Side-chain variants of a nanobody against an iron-sulfur cluster biosynthesis protein

The starting design is a nanobody modelled against a helix and neighbouring strands of an iron-sulfur cluster biosynthesis protein from Actinomycetes.

Target sequence: MLVLTPAAVEAVRAVTSAPNIPESAGLRIGSSGDGQGTLQLSAAEQPSEGDQVVEGEGARVFLEPRVADFLDNKTLDVQLDEQGTAHFLLLDQA

Starting design: QVQLQESGGGLVQPGGSLRLSCAASGEYSPFFVDSWVRQAPGEGREWVSRITGREGTTRYADSVKGRFTIARDNVKNTLYLLMDSLKSDDTAVYYCARVFNVAGLPPLNETWGQGTQVTVSS

Predicted structure:
Amino acid sequence: MLVLTPAAVEAVRAVTSAPNIPESAGLRIGSSGDGQGTLQLSAAEQPSEGDQVVEGEGARVFLEPRVADFLDNKTLDVQLDEQGTAHFLLLDQA
Amino acid sequence: QVQLQESGGGLVQPGGSLRLSCAASGEYSPFFVDSWVRQAPGEGREWVSRITGREGTTRYADSVKGRFTIARDNVKNTLYLLMDSLKSDDTAVYYCARVFNVAGLPPLNETWGQGTQVTVSS
Repeated sequence: MLVLTPAAVEAVRAVTSAPNIPESAGLRIGSSGDGQGTLQLSAAEQPSEGDQVVEGEGARVFLEPRVADFLDNKTLDVQLDEQGTAHFLLLDQA
Repeated sequence: QVQLQESGGGLVQPGGSLRLSCAASGEYSPFFVDSWVRQAPGEGREWVSRITGREGTTRYADSVKGRFTIARDNVKNTLYLLMDSLKSDDTAVYYCARVFNVAGLPPLNETWGQGTQVTVSS
């Protein structure tokens, strides 16, 4: 199962803290569809049909079925760049 | 949901000082970029200062460097602007703003306060 670092939990909660965002919202991870295995992030108001839901500590992550097995042994982390923009990244679980 | 409310504006003489506060409702996140922006009568908005990250990295517009200090209390979820050596050119409505940016997502969730008037006049 995908695991979130404490920093990633905080960042995912911030995705859904905006005005008018429903409580069911979360960060969605899917395939970009470019054929190169690139992952695509989006903010989603609810999980799409068939998504795996990873939830904890007020953070919700929705995994598109095509990428869910790939993410099962990954850790989601996040870093800020010099401009204050958050960059999500994947690490292998130990 | 995040709401922002400024306070602390007022009338001061040139060379004077003021402290502005911006109280935020909701939960603090180290991923928020918090800013002060001002608008003088008949002008567009001018970025003044920002603070980012858990450690509180700051940046300032050249027009206020050395005179203004941005600060943040993460426990109280409150943003401050300490203004020293005020000039008549600093007369404006001062707004606080909070933004969360994620690479690969559209710009998220700009939240703005309603503004507080600062008037520098002898």

Numbering is sequential along each chain and follows no antibody scheme. In the binder's CDR1, Phe31 lies between the target's helix and its strand residues Val78 and Leu80. Binder Glu27 and Arg54 form salt bridges with target Arg13 and Glu10, respectively. CDR3 touches the helix through Phe100, while its Asn101 and Ala103 make backbone hydrogen bonds to target Ala86.

All structures and effects described here are computed, and none has been confirmed by experiment. Each design is made from the baseline, the best design so far, and compared with it.

Leu105Met, in CDR3, is predicted to improve binding. Leucine rests on target strand residues Leu41 and Ser42; methionine keeps these and also reaches Leu27 and Ala43. Its longer, flexible chain probably follows this largely nonpolar surface better. Binder Asn109 also gains a hydrogen bond to the backbone of target Ala18. Met105 enters the baseline.

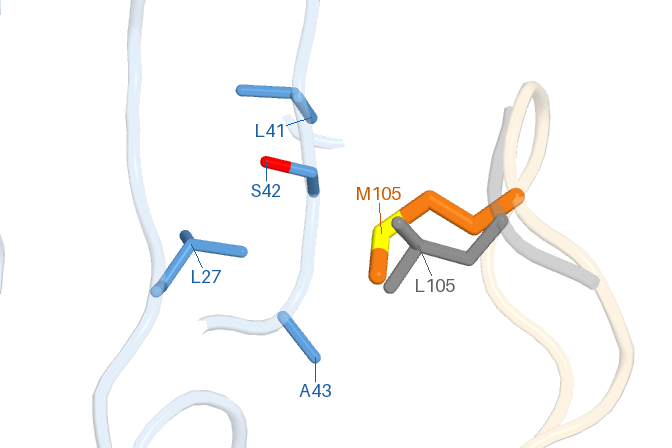
Leu105Met, with the old side chain gray, the new one orange, and target Leu27, Leu41, Ser42 and Ala43 blue. Dashes in these pictures mark polar contacts in a single prediction; only those that persist from model to model count as bonds in the text.

Val102Ile, also in CDR3, is predicted to be neutral. Both branched, hydrophobic side chains lie against target Phe88, and the extra carbon brings no apparent advantage. Valine stays.

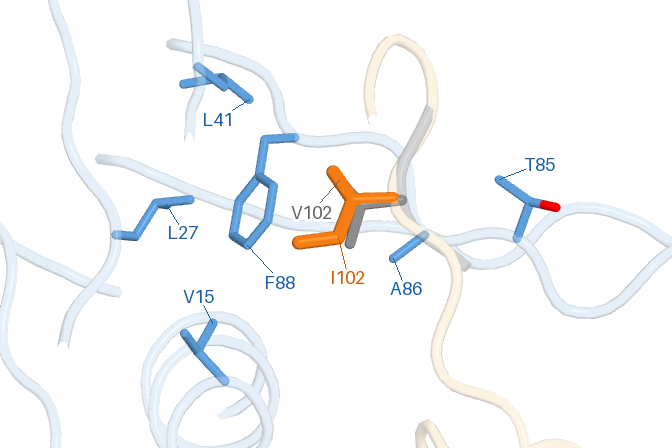
Val102Ile beside target Val15, Leu41 and Phe88.

With Asn101Tyr, predicted binding is stronger. Either residue touches target Thr85 and pairs through its backbone with Ala86, while binder Phe31 loses contact with target Ala7. The ring may cover Thr85 more fully, but the contacts alone do not explain the gain. Tyr101 is carried forward.

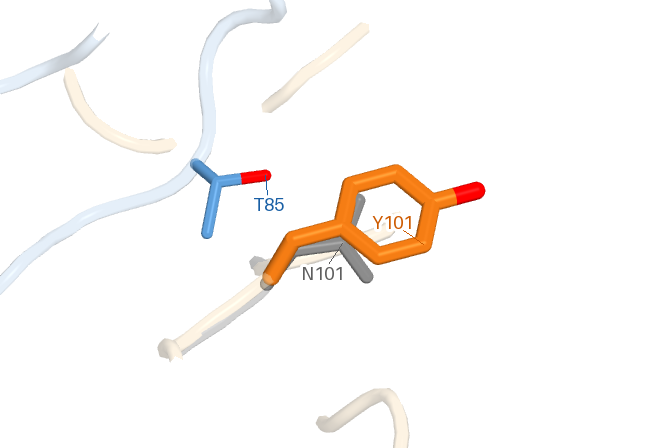
Asn101Tyr beside target Thr85.

Val102Ser is predicted to be strongly deleterious and is dropped. The nanobody can no longer be placed reliably, so its new contacts are unknown. A small polar serine is presumably a poor substitute for valine against the ring of target Phe88.

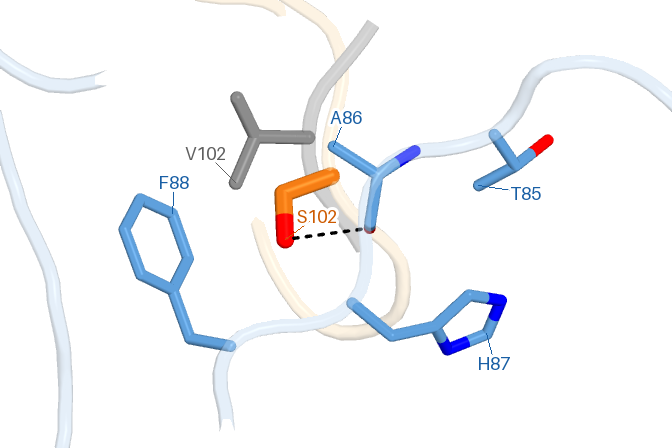
Val102Ser with target Thr85, Ala86, His87 and Phe88.

Thr52Ile+Arg59Lys, in CDR2, is expected to help. At position 52, contact shifts from target Gly84 to Gln83. Arg59 only grazes target Glu82, whereas lysine donates a hydrogen bond to that loop residue's backbone. Either mutation could account for the gain, and both join the baseline.

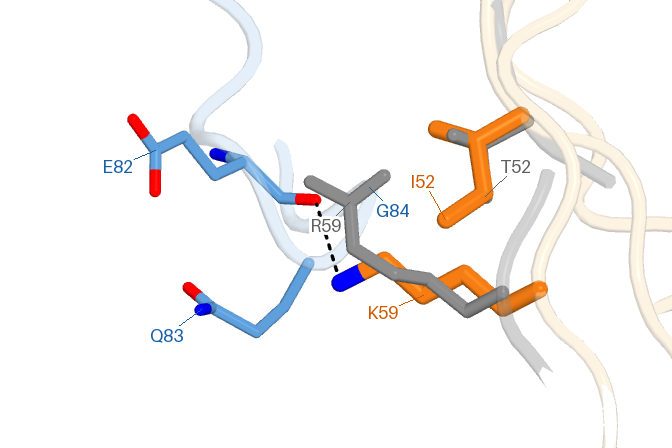
Thr52Ile+Arg59Lys near target Glu82, Gln83 and Gly84.

Phe31Asn+Phe32Asn makes the design far less likely to bind, by the model, and leaves no dependable pose. In the baseline, Phe31 nestles among target Ala7, Glu10, Ala11, Val78, Leu80 and Ala86, and binder Phe32 covers target Ala14. Polar amides probably suit this mostly hydrophobic surface poorly, although the design cannot apportion the loss between them. Both rings stay.

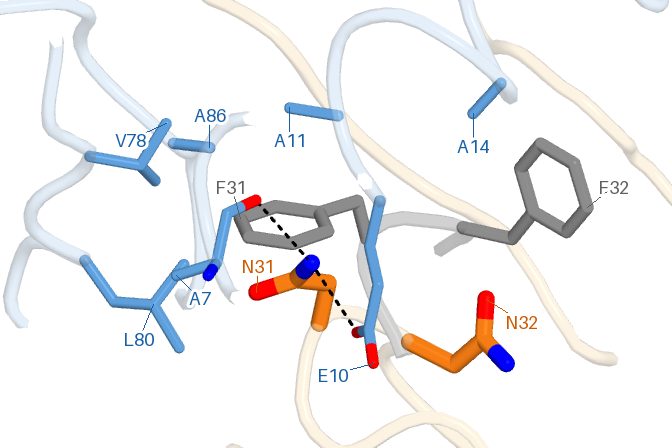
Phe31Asn+Phe32Asn among target Ala11, Ala14, Val78 and Leu80.

Leu108Trp, in CDR3, is predicted to impair binding. Leucine touches target Val15. Tryptophan keeps that contact, hydrogen-bonds to the same residue's backbone and extends to target Ile21 and Ala43. These additions do not explain the loss, though accommodating the bulky ring may carry a cost. Leucine is retained.

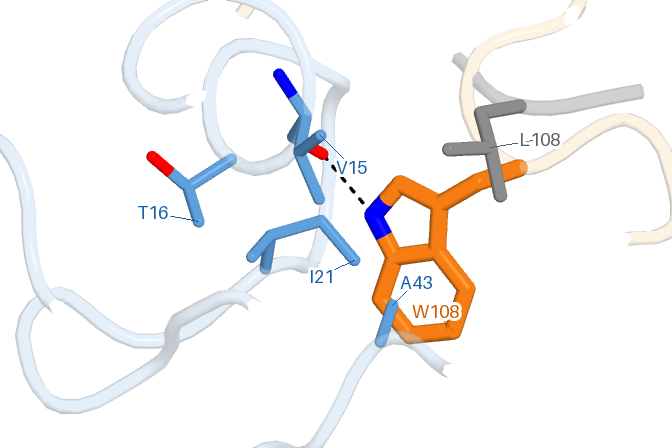
Leu108Trp with target Val15, Ile21 and Ala43.

Predicted binding is much weaker with Phe31Ala, which is discarded. Where the ring spans helix and strands, the methyl group merely brushes target Ala11, Ala14, Leu80 and Gly84. Binder Met105 and Leu108 also lose their respective contacts with target Leu27 and Val15. This single mutation suggests that Phe31 is an anchor that helps seat CDR3 as well.

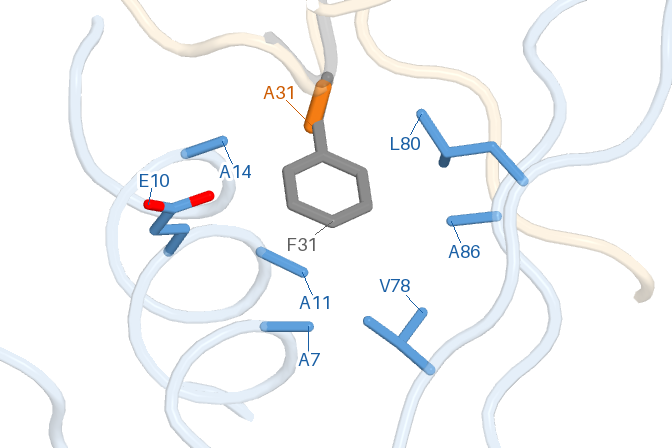
Phe31Ala among target Ala7, Ala11, Val78 and Leu80.

Glu27Pro+Phe100Trp is expected to hurt badly and is not kept. No reliable complex emerges. Proline removes the charge that pairs with target Arg13 and constrains CDR1, while tryptophan enlarges a ring already set against target Ala11, Ala14, Val15 and Ala86. Either or both could be responsible.

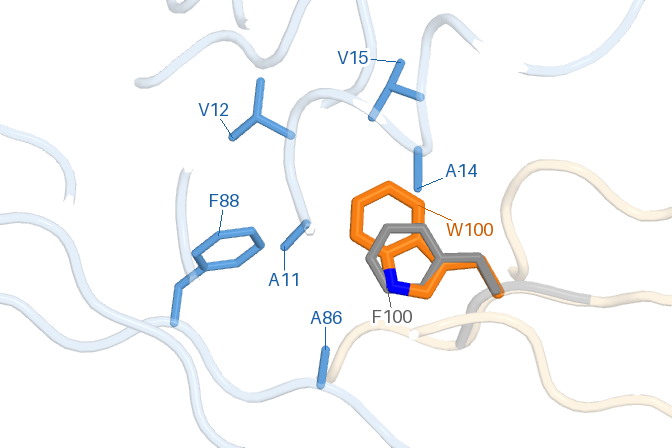
Phe100Trp with target Ala11, Ala14, Val15 and Ala86.

Asn109Ala, in CDR3, is predicted to be deleterious. In the current baseline, the amide hydrogen-bonds to the backbone of target Ala14 and Val15, near the end of the helix. Alanine still touches target Ala18 but cannot make those bonds. New hydrogen bonds from the binder's N-terminus apparently do not compensate, and asparagine stays.

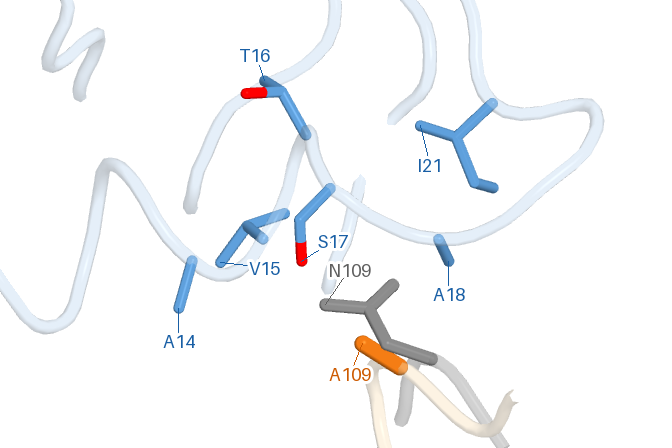
Asn109Ala near target Ala14, Val15 and Ala18.

Asn109Tyr is predicted to impair binding severely and is also set aside. The resulting pose is too uncertain to interpret. Tyrosine can donate a hydrogen bond, but it is probably too long and bulky to meet the helix backbone as asparagine does.

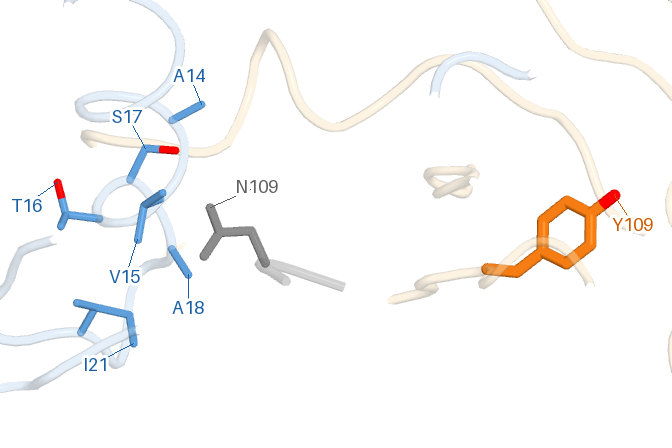
Asn109Tyr, laid onto the baseline pose, near target Ala14, Val15 and Ala18.

With Ser29Arg, in CDR1, predicted binding is far weaker. Serine only skims target Glu10 and Ala14. Arginine leans on Ala14, which binder Phe32 no longer touches, and brings its positive charge close to target Arg13. Repulsion and displaced packing are both plausible causes. Serine remains.

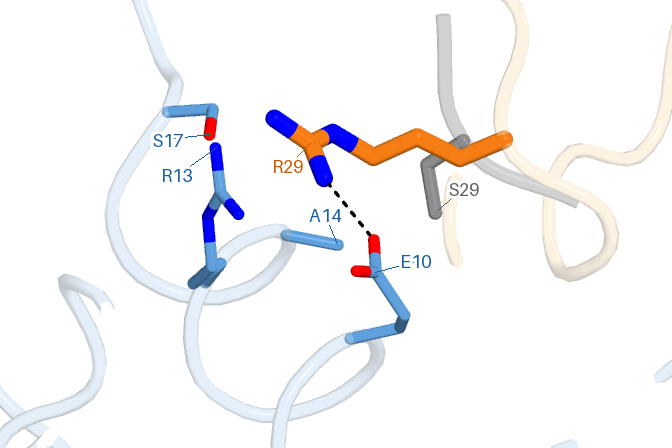
Ser29Arg with target Glu10, Arg13 and Ala14.

Phe100Leu is predicted to be beneficial and enters the baseline. Leucine keeps the contacts with target Ala14 and Val15 and gives up those with Ala11 and Ala86. A smaller hydrophobic side chain may fit more comfortably against the helix, even though it touches less of the target.

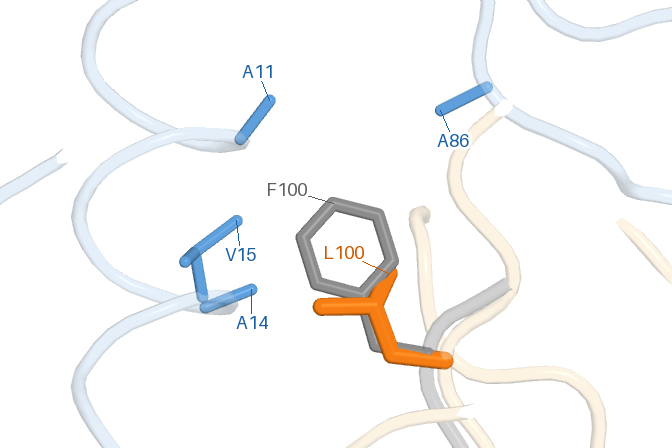
Phe100Leu with target Ala11, Ala14, Val15 and Ala86.

Glu27Asp leaves predicted binding about the same, so glutamate stays. The shorter aspartate keeps the negative charge but scarcely reaches target Arg13, which suggests that a fully formed salt bridge is dispensable here.

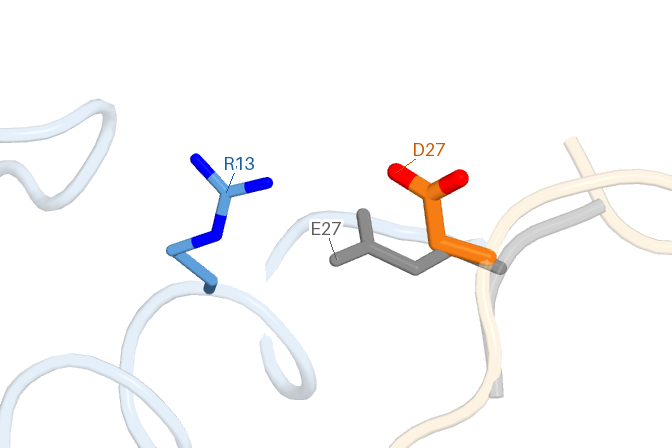
Glu27Asp beside target Arg13.

Ile52His is expected to make little difference. Like isoleucine, histidine lies against target Gln83 and Gly84, and it adds a hydrogen bond to the backbone of Glu82. Binder Arg50 gains one to the backbone of target Gln83, while binder Gln1 and Pro30 lose contact with target Pro19 and Glu10. Gains and losses may cancel, and isoleucine is retained.

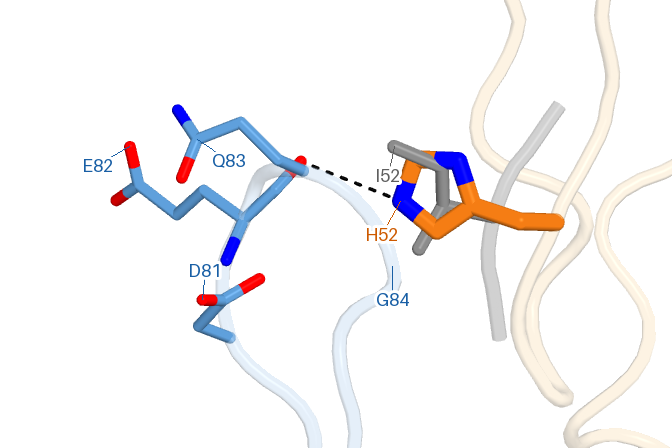
Ile52His near target Glu82, Gln83 and Gly84.

Leu100Trp makes binding much less likely, by the model, and is rejected. With tryptophan replacing the leucine on target Ala14 and Val15, no trustworthy pose is found. Leucine thus ranks above phenylalanine, and tryptophan is damaging even without Glu27Pro, consistent with limited room beside the helix.

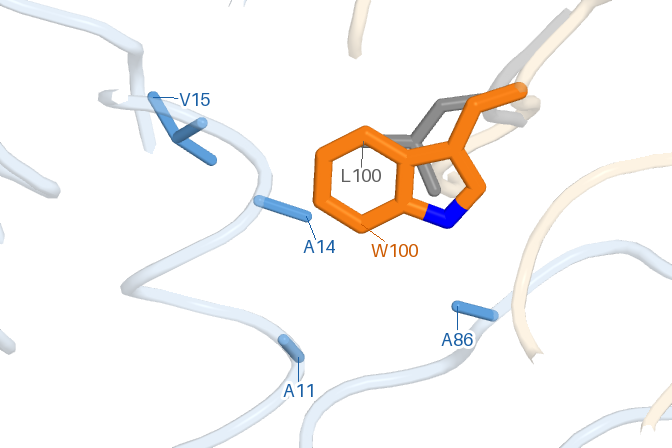
Leu100Trp with target Ala11, Ala14, Val15 and Ala86.

Leu108Ala is expected to hurt. Alanine loses leucine's contact with target Val15 and finds no stable replacement. Since tryptophan also fares worse, the position seems to prefer a medium-sized hydrophobic residue, and leucine stays.

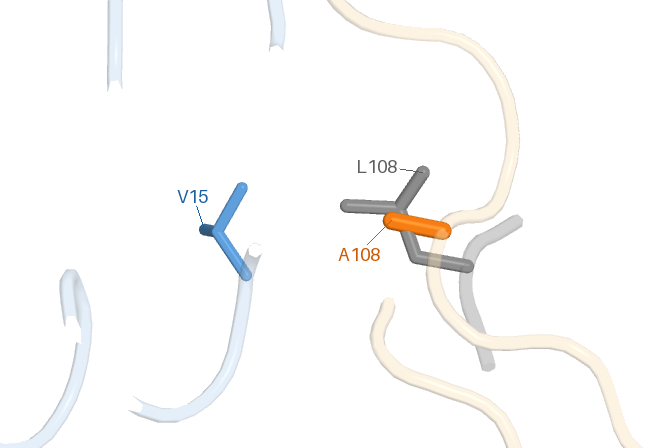
Leu108Ala beside target Val15.

Val102Thr is predicted to be highly deleterious and is dropped. Threonine has nearly the shape of valine, yet it makes only glancing contact with target Thr85, Ala86 and Phe88, and binder Phe31 loses target Ala86. With isoleucine tolerated and serine strongly disfavored, the likely problem is a hydroxyl group in a site suited to hydrocarbon.

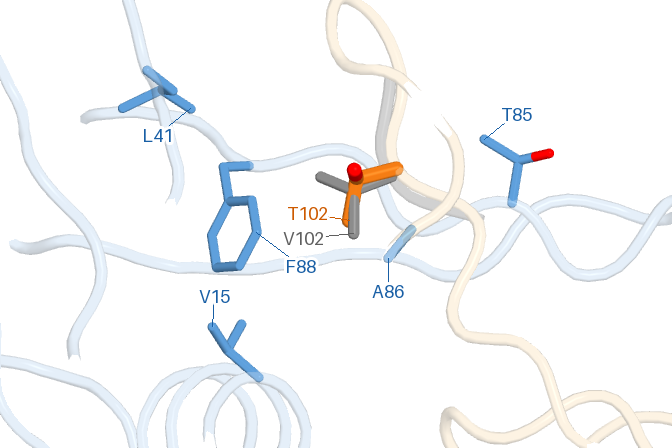
Val102Thr with target Thr85, Ala86 and Phe88.

For Tyr101Ser, predicted binding is weaker, and tyrosine is kept. Serine preserves both the contact with target Thr85 and the backbone bond to Ala86, so the partners are unchanged. Tyrosine's advantage over both serine and asparagine may come from its broader packing surface.

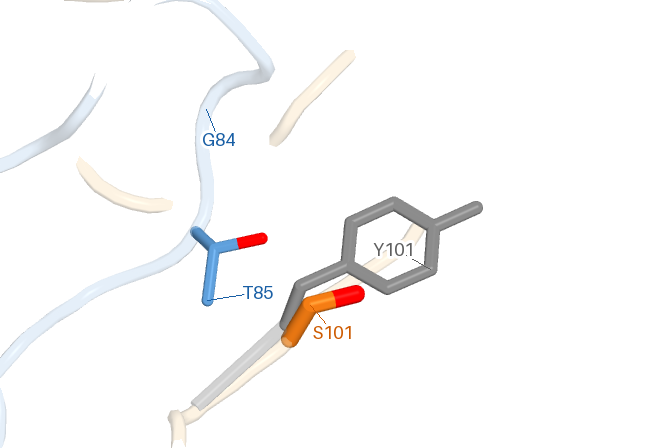
Tyr101Ser near target Gly84 and Thr85.

The best design of the series carries Thr52Ile+Arg59Lys+Phe100Leu+Asn101Tyr+Leu105Met. Its interface is modelled with confidence, and its predicted binding is far stronger than that of the starting design.

Final design: QVQLQESGGGLVQPGGSLRLSCAASGEYSPFFVDSWVRQAPGEGREWVSRIIGREGTTKYADSVKGRFTIARDNVKNTLYLLMDSLKSDDTAVYYCARVLYVAGMPPLNETWGQGTQVTVSS

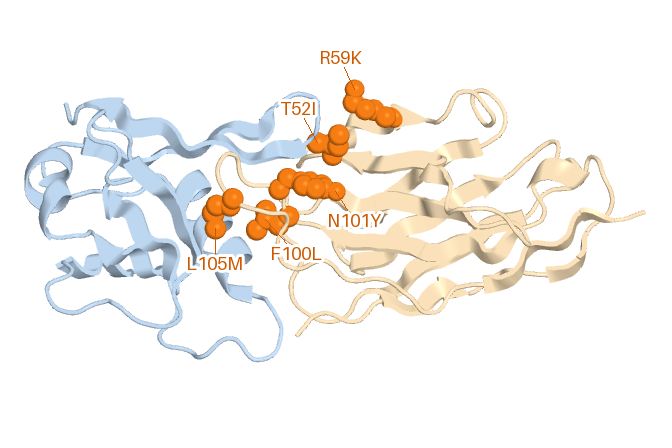
The final complex, with the target pale blue, the binder pale orange, and side chains that differ from the start as orange spheres.

Against this target, the predictions favor closely fitted hydrophobic side chains around a CDR3 backbone that pairs with target Ala86. The binder does best with phenylalanine at 31 between helix and strands, valine or isoleucine at 102 against target Phe88, and leucines at 100 and 108 on target Val15. Tyrosine at 101 and methionine at 105 suit the strands, and asparagine at 109 supplies a compact donor to the helix backbone. Binder Ile52 and Lys59 are favored as a pair, with histidine about as good at 52. The predictions argue against a small side chain at 31, a hydroxyl at 102, serine at 101, tryptophan at 100, much larger or smaller residues at 108 and 109, and arginine at 29 beside target Arg13.